Exploring an antibody interface on a subtilisin inhibitor domain

A tyrosine in a target loop, surrounded by several antibody side chains, is the landmark of this site. The target is a subtilisin inhibitor domain-containing protein from Actinosynnema, possibly just one domain of it, and the binder is an antibody Fv. All structures here are modeled, and every verdict on binding is a prediction drawn from them, not a measurement.

Target sequence: MHAKATGLLTALVVAGVVLTPQASAAEATWTDVELMVVHDHGSAVKARLICPPTEESTHPDSQAACAALDAVAGDLDALPVDDQAQCTYEWMPLTASATGMINGTSVQWERQYPNQCVLDSTTGVVFAVEASQPA

Starting design: VH: QVQLVQSGAEVKKPGSSVKVSCKASGGTFSNRRYSWVRQAPGQGLEWMGSIRASDGKTNYAQKFQGRVTITADESTSTAYMELSSLRSEDTAVYYCARNFHHQLDHWGQGTLVTVSS VL: DIQMTQSPSSVSASVGDRVTITCRASQGIDHGLNWYQQKPGKAPKLLIYAAKILESGVPSRFSGSGSGTDFTLTISSLQPEDFATYYCQQHYSSWTFGQGTKVEIK

This is the structural model for those sequences.
């Protein structure tokens, strides 16, 4: 089920001008994106993230992931960095990718990270997909 | 695409202060961290400090602690750097840059600040 | 602060040459090192982060290697647009930059 935001605009009429109430609804934007994390040894995990969440969404915490993505208007590069994370820079590289639709816009996004800790601290719950399907 | 546009060049006297602005567009501002880096003429790069726009939390390089103040205004998507007690060796181009974790992936055009008597 | 020492301070090379720039940290920094390119009159541009990861849009002739204290930026086949100054930067403790290496085309 899709949630829509509804807004109401009221025009005030003075001296012969008609009040025209206008309802505006923020158009619900659909997200359906495949999130994948590929390790340098070849193993991969993927999840389908659907916002608003449905049963087809396989992300381990779709509600939290959708909320996090909405908070940055779908900009994956703007996901909040956890400055308190104490990551080493051990070289255990992985690649995160997102392919599909975010907020009705086609996305093909990919970023490398030096290790899991840096990925987690950079992308939060959105790419927390390790409990999902092996690829 | 993210763009960082800085305020114009300034000429200052020793002992005064300068405040340089950096307006961000083309992306989200509030959850990002912004750094300031300067470059004296013919010299290398020097990191001064950073701010996270959403909560105003700053980190300053020890060299500038007490002289630099970095602020952000979410309503205008603008970061600011103020350097006080200016000396001639503070003559430099001052850059703002957006952090991506521990690297600077987008840079402003730079602001020349000249300190002379 | 961690001192970053680059060498050489400048290099003069021809188009097509392999150019190697080194950066040495005064203490171990794991892979906590970035490389930037700066052309005259322009802001720096990120090339490589985490010592080895190429930033999006950077040509594959650029590569980074090393860990700990000794790091290398390599340009496998120098192009005319690669004339610039190159800086390393550590982020292990209180960010510092190397002094730069100027690459000049013969």
């Amino acid at each position: 089920m899709h949630a829509k935001a509804t807004g109401l605009l009221t025009a005030l009429v003075v001296a012969g001008v008609v009040l025209t109430p206008q309802a505006s609804a923020a158009e619900a934007t659909w997200t359906d994106v495949e999130l994948m994390v590929v390790h340098d040894h070849g193993s991969a995990v993927k999840a389908r993230l659907i916002c608003p969440p449905t049963e087809e969404s396989t992300h381990p915490d779709s509600q939290a992931a959708c909320a996090a993505l909405d908070a940055v208007a779908g900009d994956l590069d703007a996901l909040p960095v956890d400055d308190q994370a104490q990551c080493t820079y051990e070289w255990m590289p992985l690649t995160a990718s997102a392919t599909g639709m975010i907020n009705g816009t086609s996305v093909q996004w990919e970023r490398q990270y030096p290790n899991q800790c840096v990925l987690d601290s950079t992308t939060g719950v959105v790419f927390a997909v390790e409990a999902s399907q092996p690829a | 695409q993210v763009q960082l546009v800085q305020s114009g060049a300034e000429v200052k006297k020793p002992g005064s202060s300068v405040k340089v602005s950096c307006k961000a567009s083309g992306g989200t501002f509030s959850n990002r961290r912004y750094s300031w880096v300067r470059q004296a003429p013919g010299q290398g790069l020097e990191w001064m400090g950073s701010i996270r726009a959403s909560d105003g939390k700053t980190n300053y390089a020890q060299k500038f602690q007490g002289r630099v103040t970095i602020t952000a205004d979410e309503s205008t998507s603008t970061a600011y750097m103020e350097l006080s007690s200016l000396r001639s060796e503070d003559t430099a181009v001052y850059y703002c840059a957006r952090n991506f974790h521990h690297q600077l992936d987008h840079w402003g055009q730079g602001t020349l600040v000249t300190v002379s008597s | 602060d961690i001192q970053m020492t680059q060498s050489p301070s400048s290099v003069s090379a021809s188009v097509g040459d392999r150019v190697t720039i080194t950066c040495r940290a005064s203490q171990g920094i794991d892979h906590g090192l970035n490389w930037y390119q700066q052309k005259p009159g322009k802001a720096p541009k990120l090339l490589i982060y985490a010592a080895k990861i190429l930033e999006s849009g950077v040509p594959s002739r650029f590569s980074g290697s090393g860990s700990g204290t000794d790091f290398t930026l390599t340009i496998s086949s120098l192009q005319p647009e690669d004339f610039a100054t190159y800086y390393c930067q550590q982020h292990y403790s209180s960010w510092t930059f190397g002094q730069g290496t100027k690459v000049e085309i013969k």

Numbering runs sequentially along each chain. Binder residues carry VH or VL, and residues without a prefix, such as that tyrosine, Y89, are the target's. Each candidate is compared with the parent sequence, the best design up to that point.

What happens when VH R32K in CDR-H1, VH D105E in CDR-H3 and VL I53R in CDR-L2 come together? The candidate ranks far lower and is dropped. In the parent, VH R32 hydrogen-bonds to the D77 backbone, VH D105 has no steady contact, and VL I53 rests against W91, Q112, Y113 and P114. The candidate cannot be placed reliably on the target. Putting a charge on that largely nonpolar patch is a plausible cause, but the three substitutions cannot be separated.

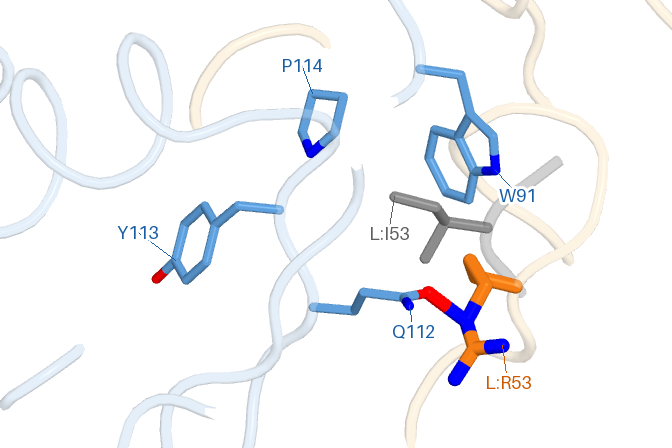
VL I53R beside W91, Q112, Y113 and P114, with the old side chain gray, the new one orange and target residues blue. Here and below, any dashes link polar atoms that lie close in one sampled model; the text follows the consensus of the predictions, so the two can differ.

How does VH T28F, in CDR-H1, fare? It is predicted to bind better and becomes the parent sequence. Like the threonine, the phenylalanine meets the helical residues V72 and A78, and its ring probably covers these small nonpolar side chains more fully. Hydrogen bonds also appear from VH N31 to the A78 backbone, VH R32 to the L79 backbone, and VH H101 to S121.

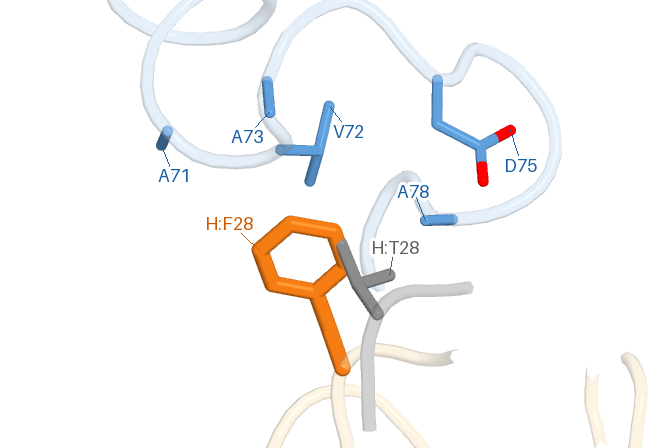
VH T28F with A71, V72, A73, D75 and A78.

What does VL H31R do in CDR-L1? This candidate ranks much worse, so histidine stays. The histidine lies against Y89 and W91 and hydrogen-bonds to the Y89 backbone, whereas arginine keeps only the W91 contact. A compact polar ring seems to fit here in a way that a long, flexible chain does not.

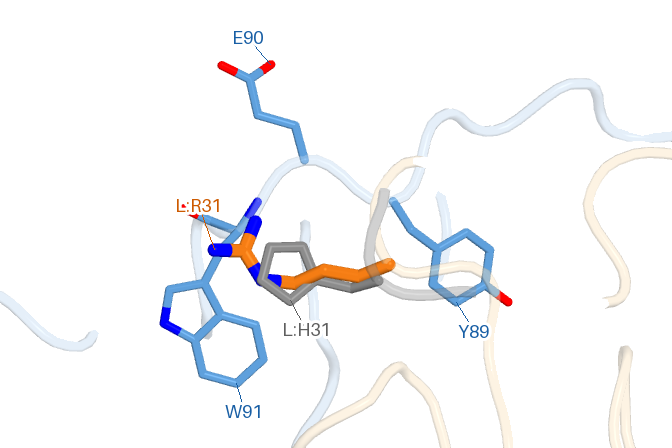
VL H31R with Y89, E90 and W91.

What comes of VH R32Q alone? It is computed to be unfavorable and is set aside. Arginine's hydrogen bonds to the D77 and L79 backbone give way to one with the A78 backbone. Meanwhile VH F28 and VH N31 both lose their hold on A78, so the cost may come from unsettling these neighbors.

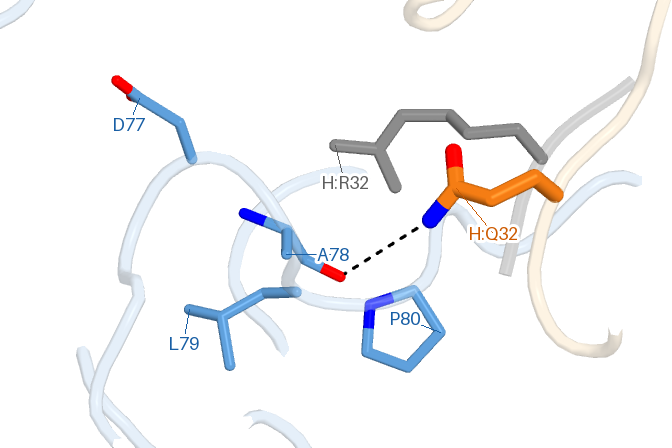
VH R32Q with D77, A78, L79 and P80.

And a smaller side chain, VH R32S? The ranking is about the same, and the parent sequence stands. Serine makes no lasting contact with the target, yet giving up arginine's bonds carries no clear penalty. The contacts do not explain this, and it warns against treating every hydrogen bond as essential.

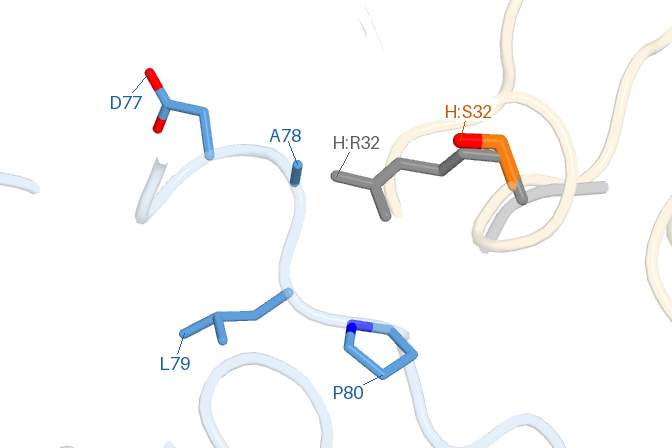
VH R32S with D77, A78, L79 and P80.

What is the effect of VH H101F in CDR-H3? The candidate ranks higher and is carried forward. Histidine touches V81 and hydrogen-bonds to S121. Phenylalanine gives up that bond but nestles among V81, D83, C87, Y89, V118, S121 and T122, while VH R52 gains contact with Q84. This pocket between a loop and a helix appears to favor a nonpolar ring over a polar one.

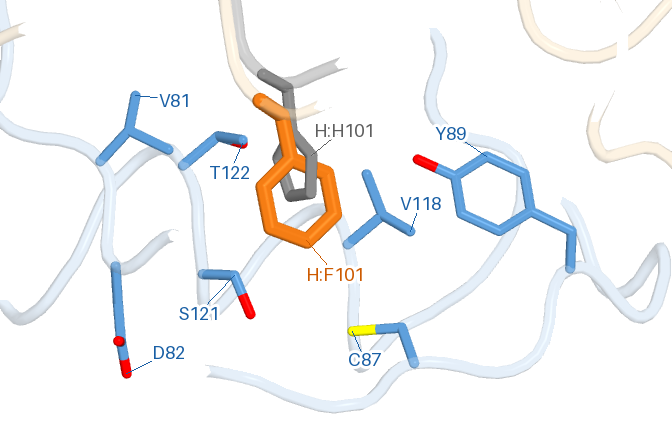
VH H101F with V81, D82, C87, Y89, V118, S121 and T122.

How does VH R32K behave by itself? It is predicted to be harmless, with no clear gain, so arginine remains. Lysine, also long and positive, reproduces the bonds to the D77 and L79 backbone and touches A78, although VH F100 loses V81. This suggests that lysine alone does not account for the first candidate's result, though the parent has since changed.

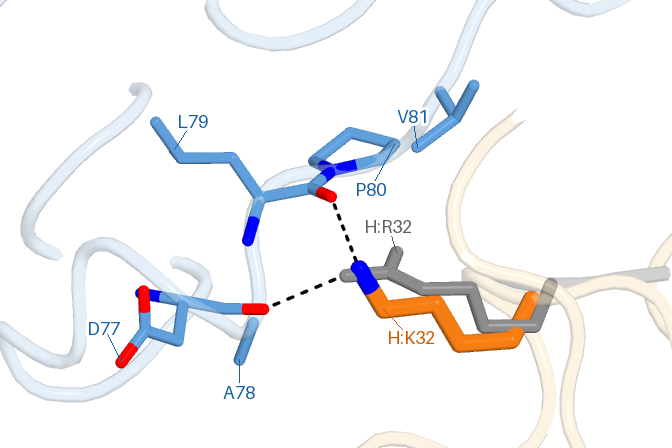
VH R32K with D77, A78, L79, P80 and V81.

What about the next position, with VH R33H? It is predicted to bind worse and is not kept. Arginine forms a salt bridge with D83. Histidine still touches and hydrogen-bonds to D83, but it is shorter and mostly uncharged, so the lost charge pairing is the likely cost. VH R52 also loses Q84.

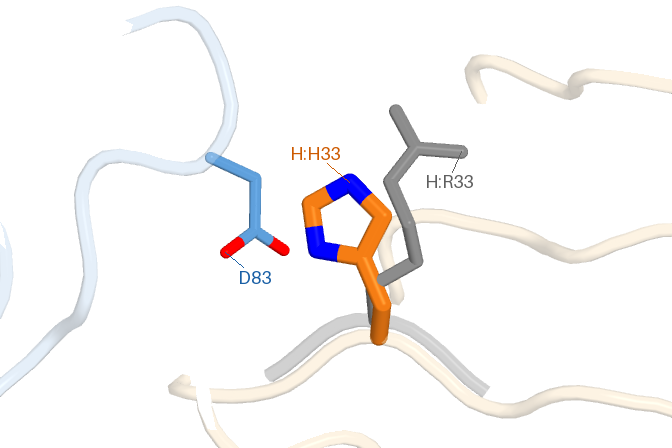
VH R33H with D83.

Where does VH R32I rank? Far below the parent sequence, which is retained. Isoleucine only grazes A78 and cannot bond to the D77 and L79 backbone. VH F100 trades V81 for D77, VH N31 loses its bond to A78, and VH R52 loses Q84. Since serine also lacks arginine's bonds, the likelier problem is a branched nonpolar group disturbing this polar stretch.

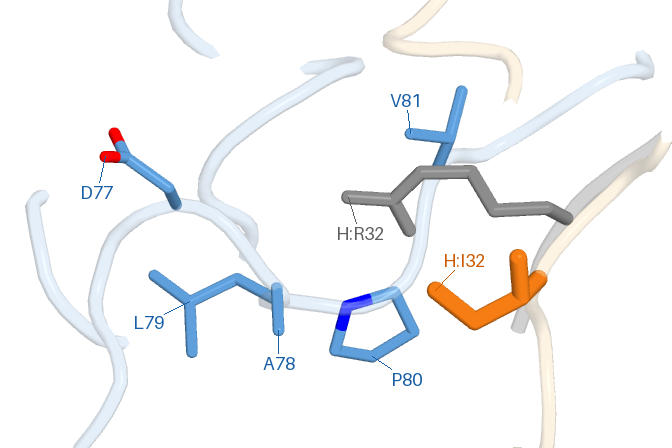
VH R32I with D77, A78, L79, P80 and V81.

What follows from the reversal VH F28T? It ranks lower, and phenylalanine stays. Threonine merely brushes V72 and A78, where the ring makes firm contact. This supports the idea that the helical patch rewards a larger nonpolar surface.

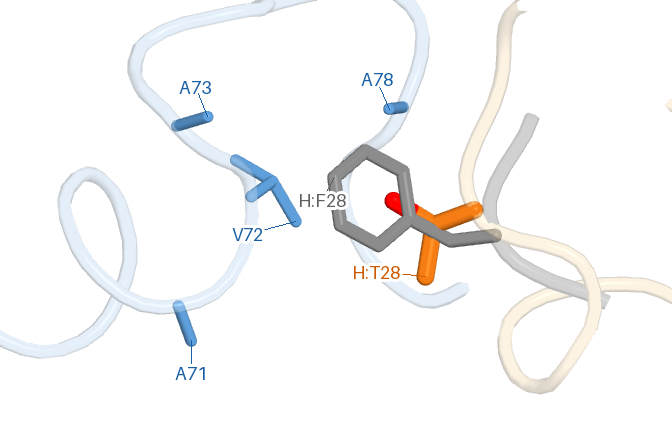
VH F28T with A71, V72, A73 and A78.

How do VH N31F, VH R33Y and VL I53V perform together? The combination is predicted to be very harmful and is discarded. VH F31 keeps contact with P80 and reaches V72, but lacks asparagine's bond to the A78 backbone. VH Y33 leans on D83 and hydrogen-bonds to Q84 in place of the salt bridge, and VH R52 loses Q84. The shorter VL V53 keeps W91 and Q112 but not Y113 or P114. Any of these losses could contribute.

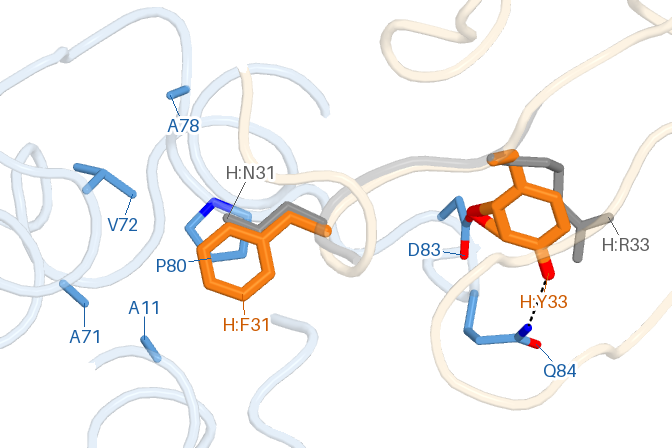
VH N31F and VH R33Y, with the old binder laid onto the new pose, shown with A11, A71, V72, A78, P80, D83 and Q84.

What does VL A50F change in CDR-L2? The candidate ranks about level, so alanine is kept. Both side chains touch Y89 and P114, and VL H91 gains a hydrogen bond to Y89. There seems to be room for a ring, but it finds no new partners.

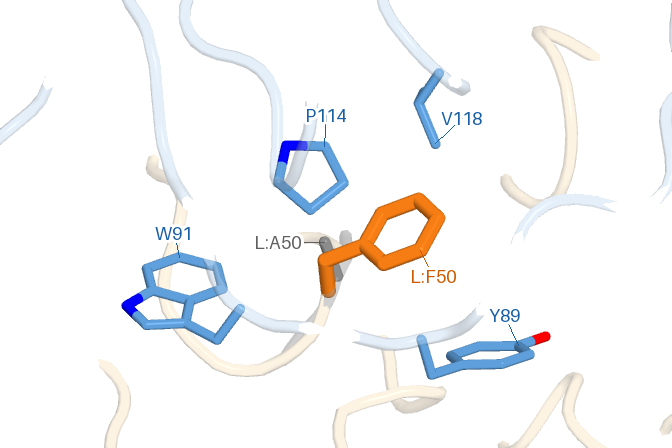
VL A50F with Y89, W91, P114 and V118.

What results from combining VH F100N in CDR-H3, VL G32A in CDR-L1 and VL K52L in CDR-L2? The set is computed to be favorable, and all three enter the parent sequence. VH N100 only skims V81, where phenylalanine meets both V81 and T122. VL A32 firms up glycine's faint contact with Y89, VL L52 replaces lysine against W91, and VH F101 now reaches D82. Better nonpolar cover of Y89 and W91 may help, but no single substitution can be credited.

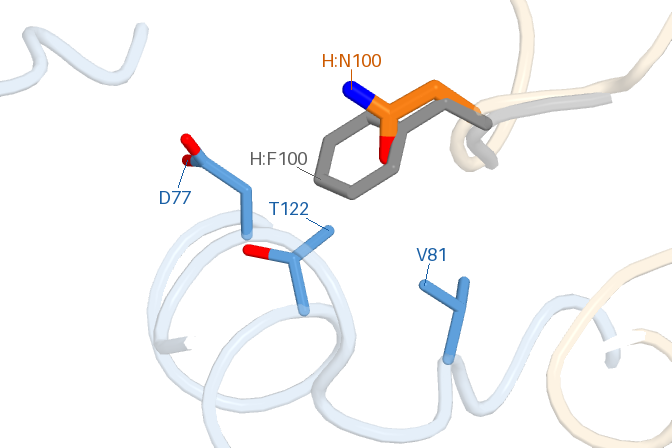
VH F100N with D77, V81 and T122.

How does the framework substitution VL Y49R compare? It is predicted to be neutral and is not adopted. Arginine makes the same hydrogen bond to the Q112 backbone as tyrosine, while VH F101 loses V81. Either long hydrogen-bond donor apparently serves.

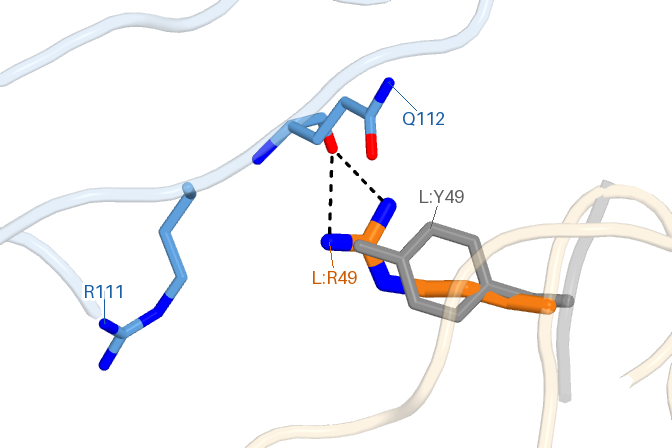
VL Y49R with R111 and Q112.

What does VH R32L bring? It is predicted to bind much worse, leaving the parent unchanged. Arginine bonds to the D77 and L79 backbone and touches V81, while leucine makes only glancing contact with L79 and V81. VH F28 gains A73, but VH R52 loses Q84 and VH F101 loses D82. As with isoleucine, nonpolar bulk here seems to disturb the wider interface.

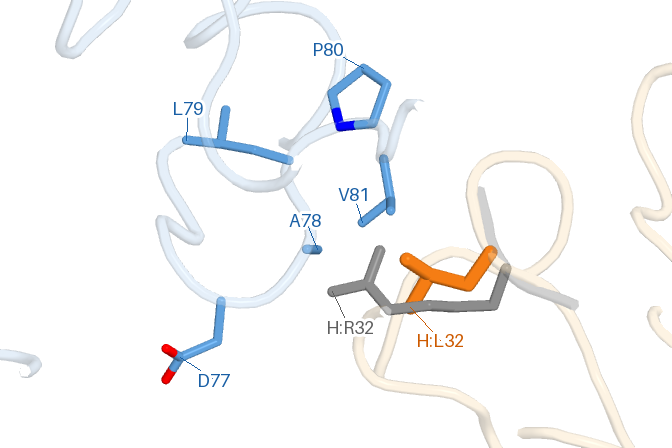
VH R32L with D77, A78, L79, P80 and V81.

The best design carries VH T28F, VH F100N, VH H101F, VL G32A and VL K52L. It ranks far higher than the start, and its interface is modeled with confidence.

Final design: VH: QVQLVQSGAEVKKPGSSVKVSCKASGGFFSNRRYSWVRQAPGQGLEWMGSIRASDGKTNYAQKFQGRVTITADESTSTAYMELSSLRSEDTAVYYCARNNFHQLDHWGQGTLVTVSS VL: DIQMTQSPSSVSASVGDRVTITCRASQGIDHALNWYQQKPGKAPKLLIYAALILESGVPSRFSGSGSGTDFTLTISSLQPEDFATYYCQQHYSSWTFGQGTKVEIK

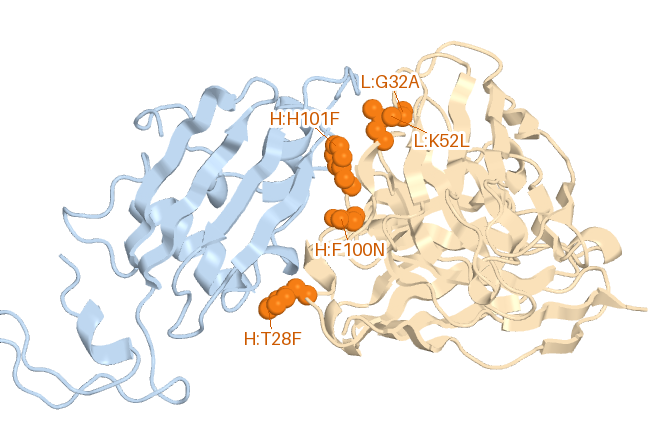
The whole final complex, with the target pale blue, the binder pale orange and side chains that differ from the start as orange spheres.

For this target, the predictions favor phenylalanine at VH 28, over V72 and A78, and at VH 101, in the pocket lined by V81, C87, Y89 and V118. They favor histidine at VL 31 against Y89 and W91, and arginine at VH 33, which pairs with D83 alongside VH R52. VH 32 accepts arginine, lysine or serine, while VL 49 and VL 50 also allow some freedom.

On evidence from combined substitutions only, the predictions also lean toward asparagine at VH 31 and VH 100, alanine at VL 32, leucine at VL 52 and isoleucine at VL 53. They advise against glutamine and especially isoleucine or leucine at VH 32, arginine at VL 31, and giving up the salt bridge from VH 33.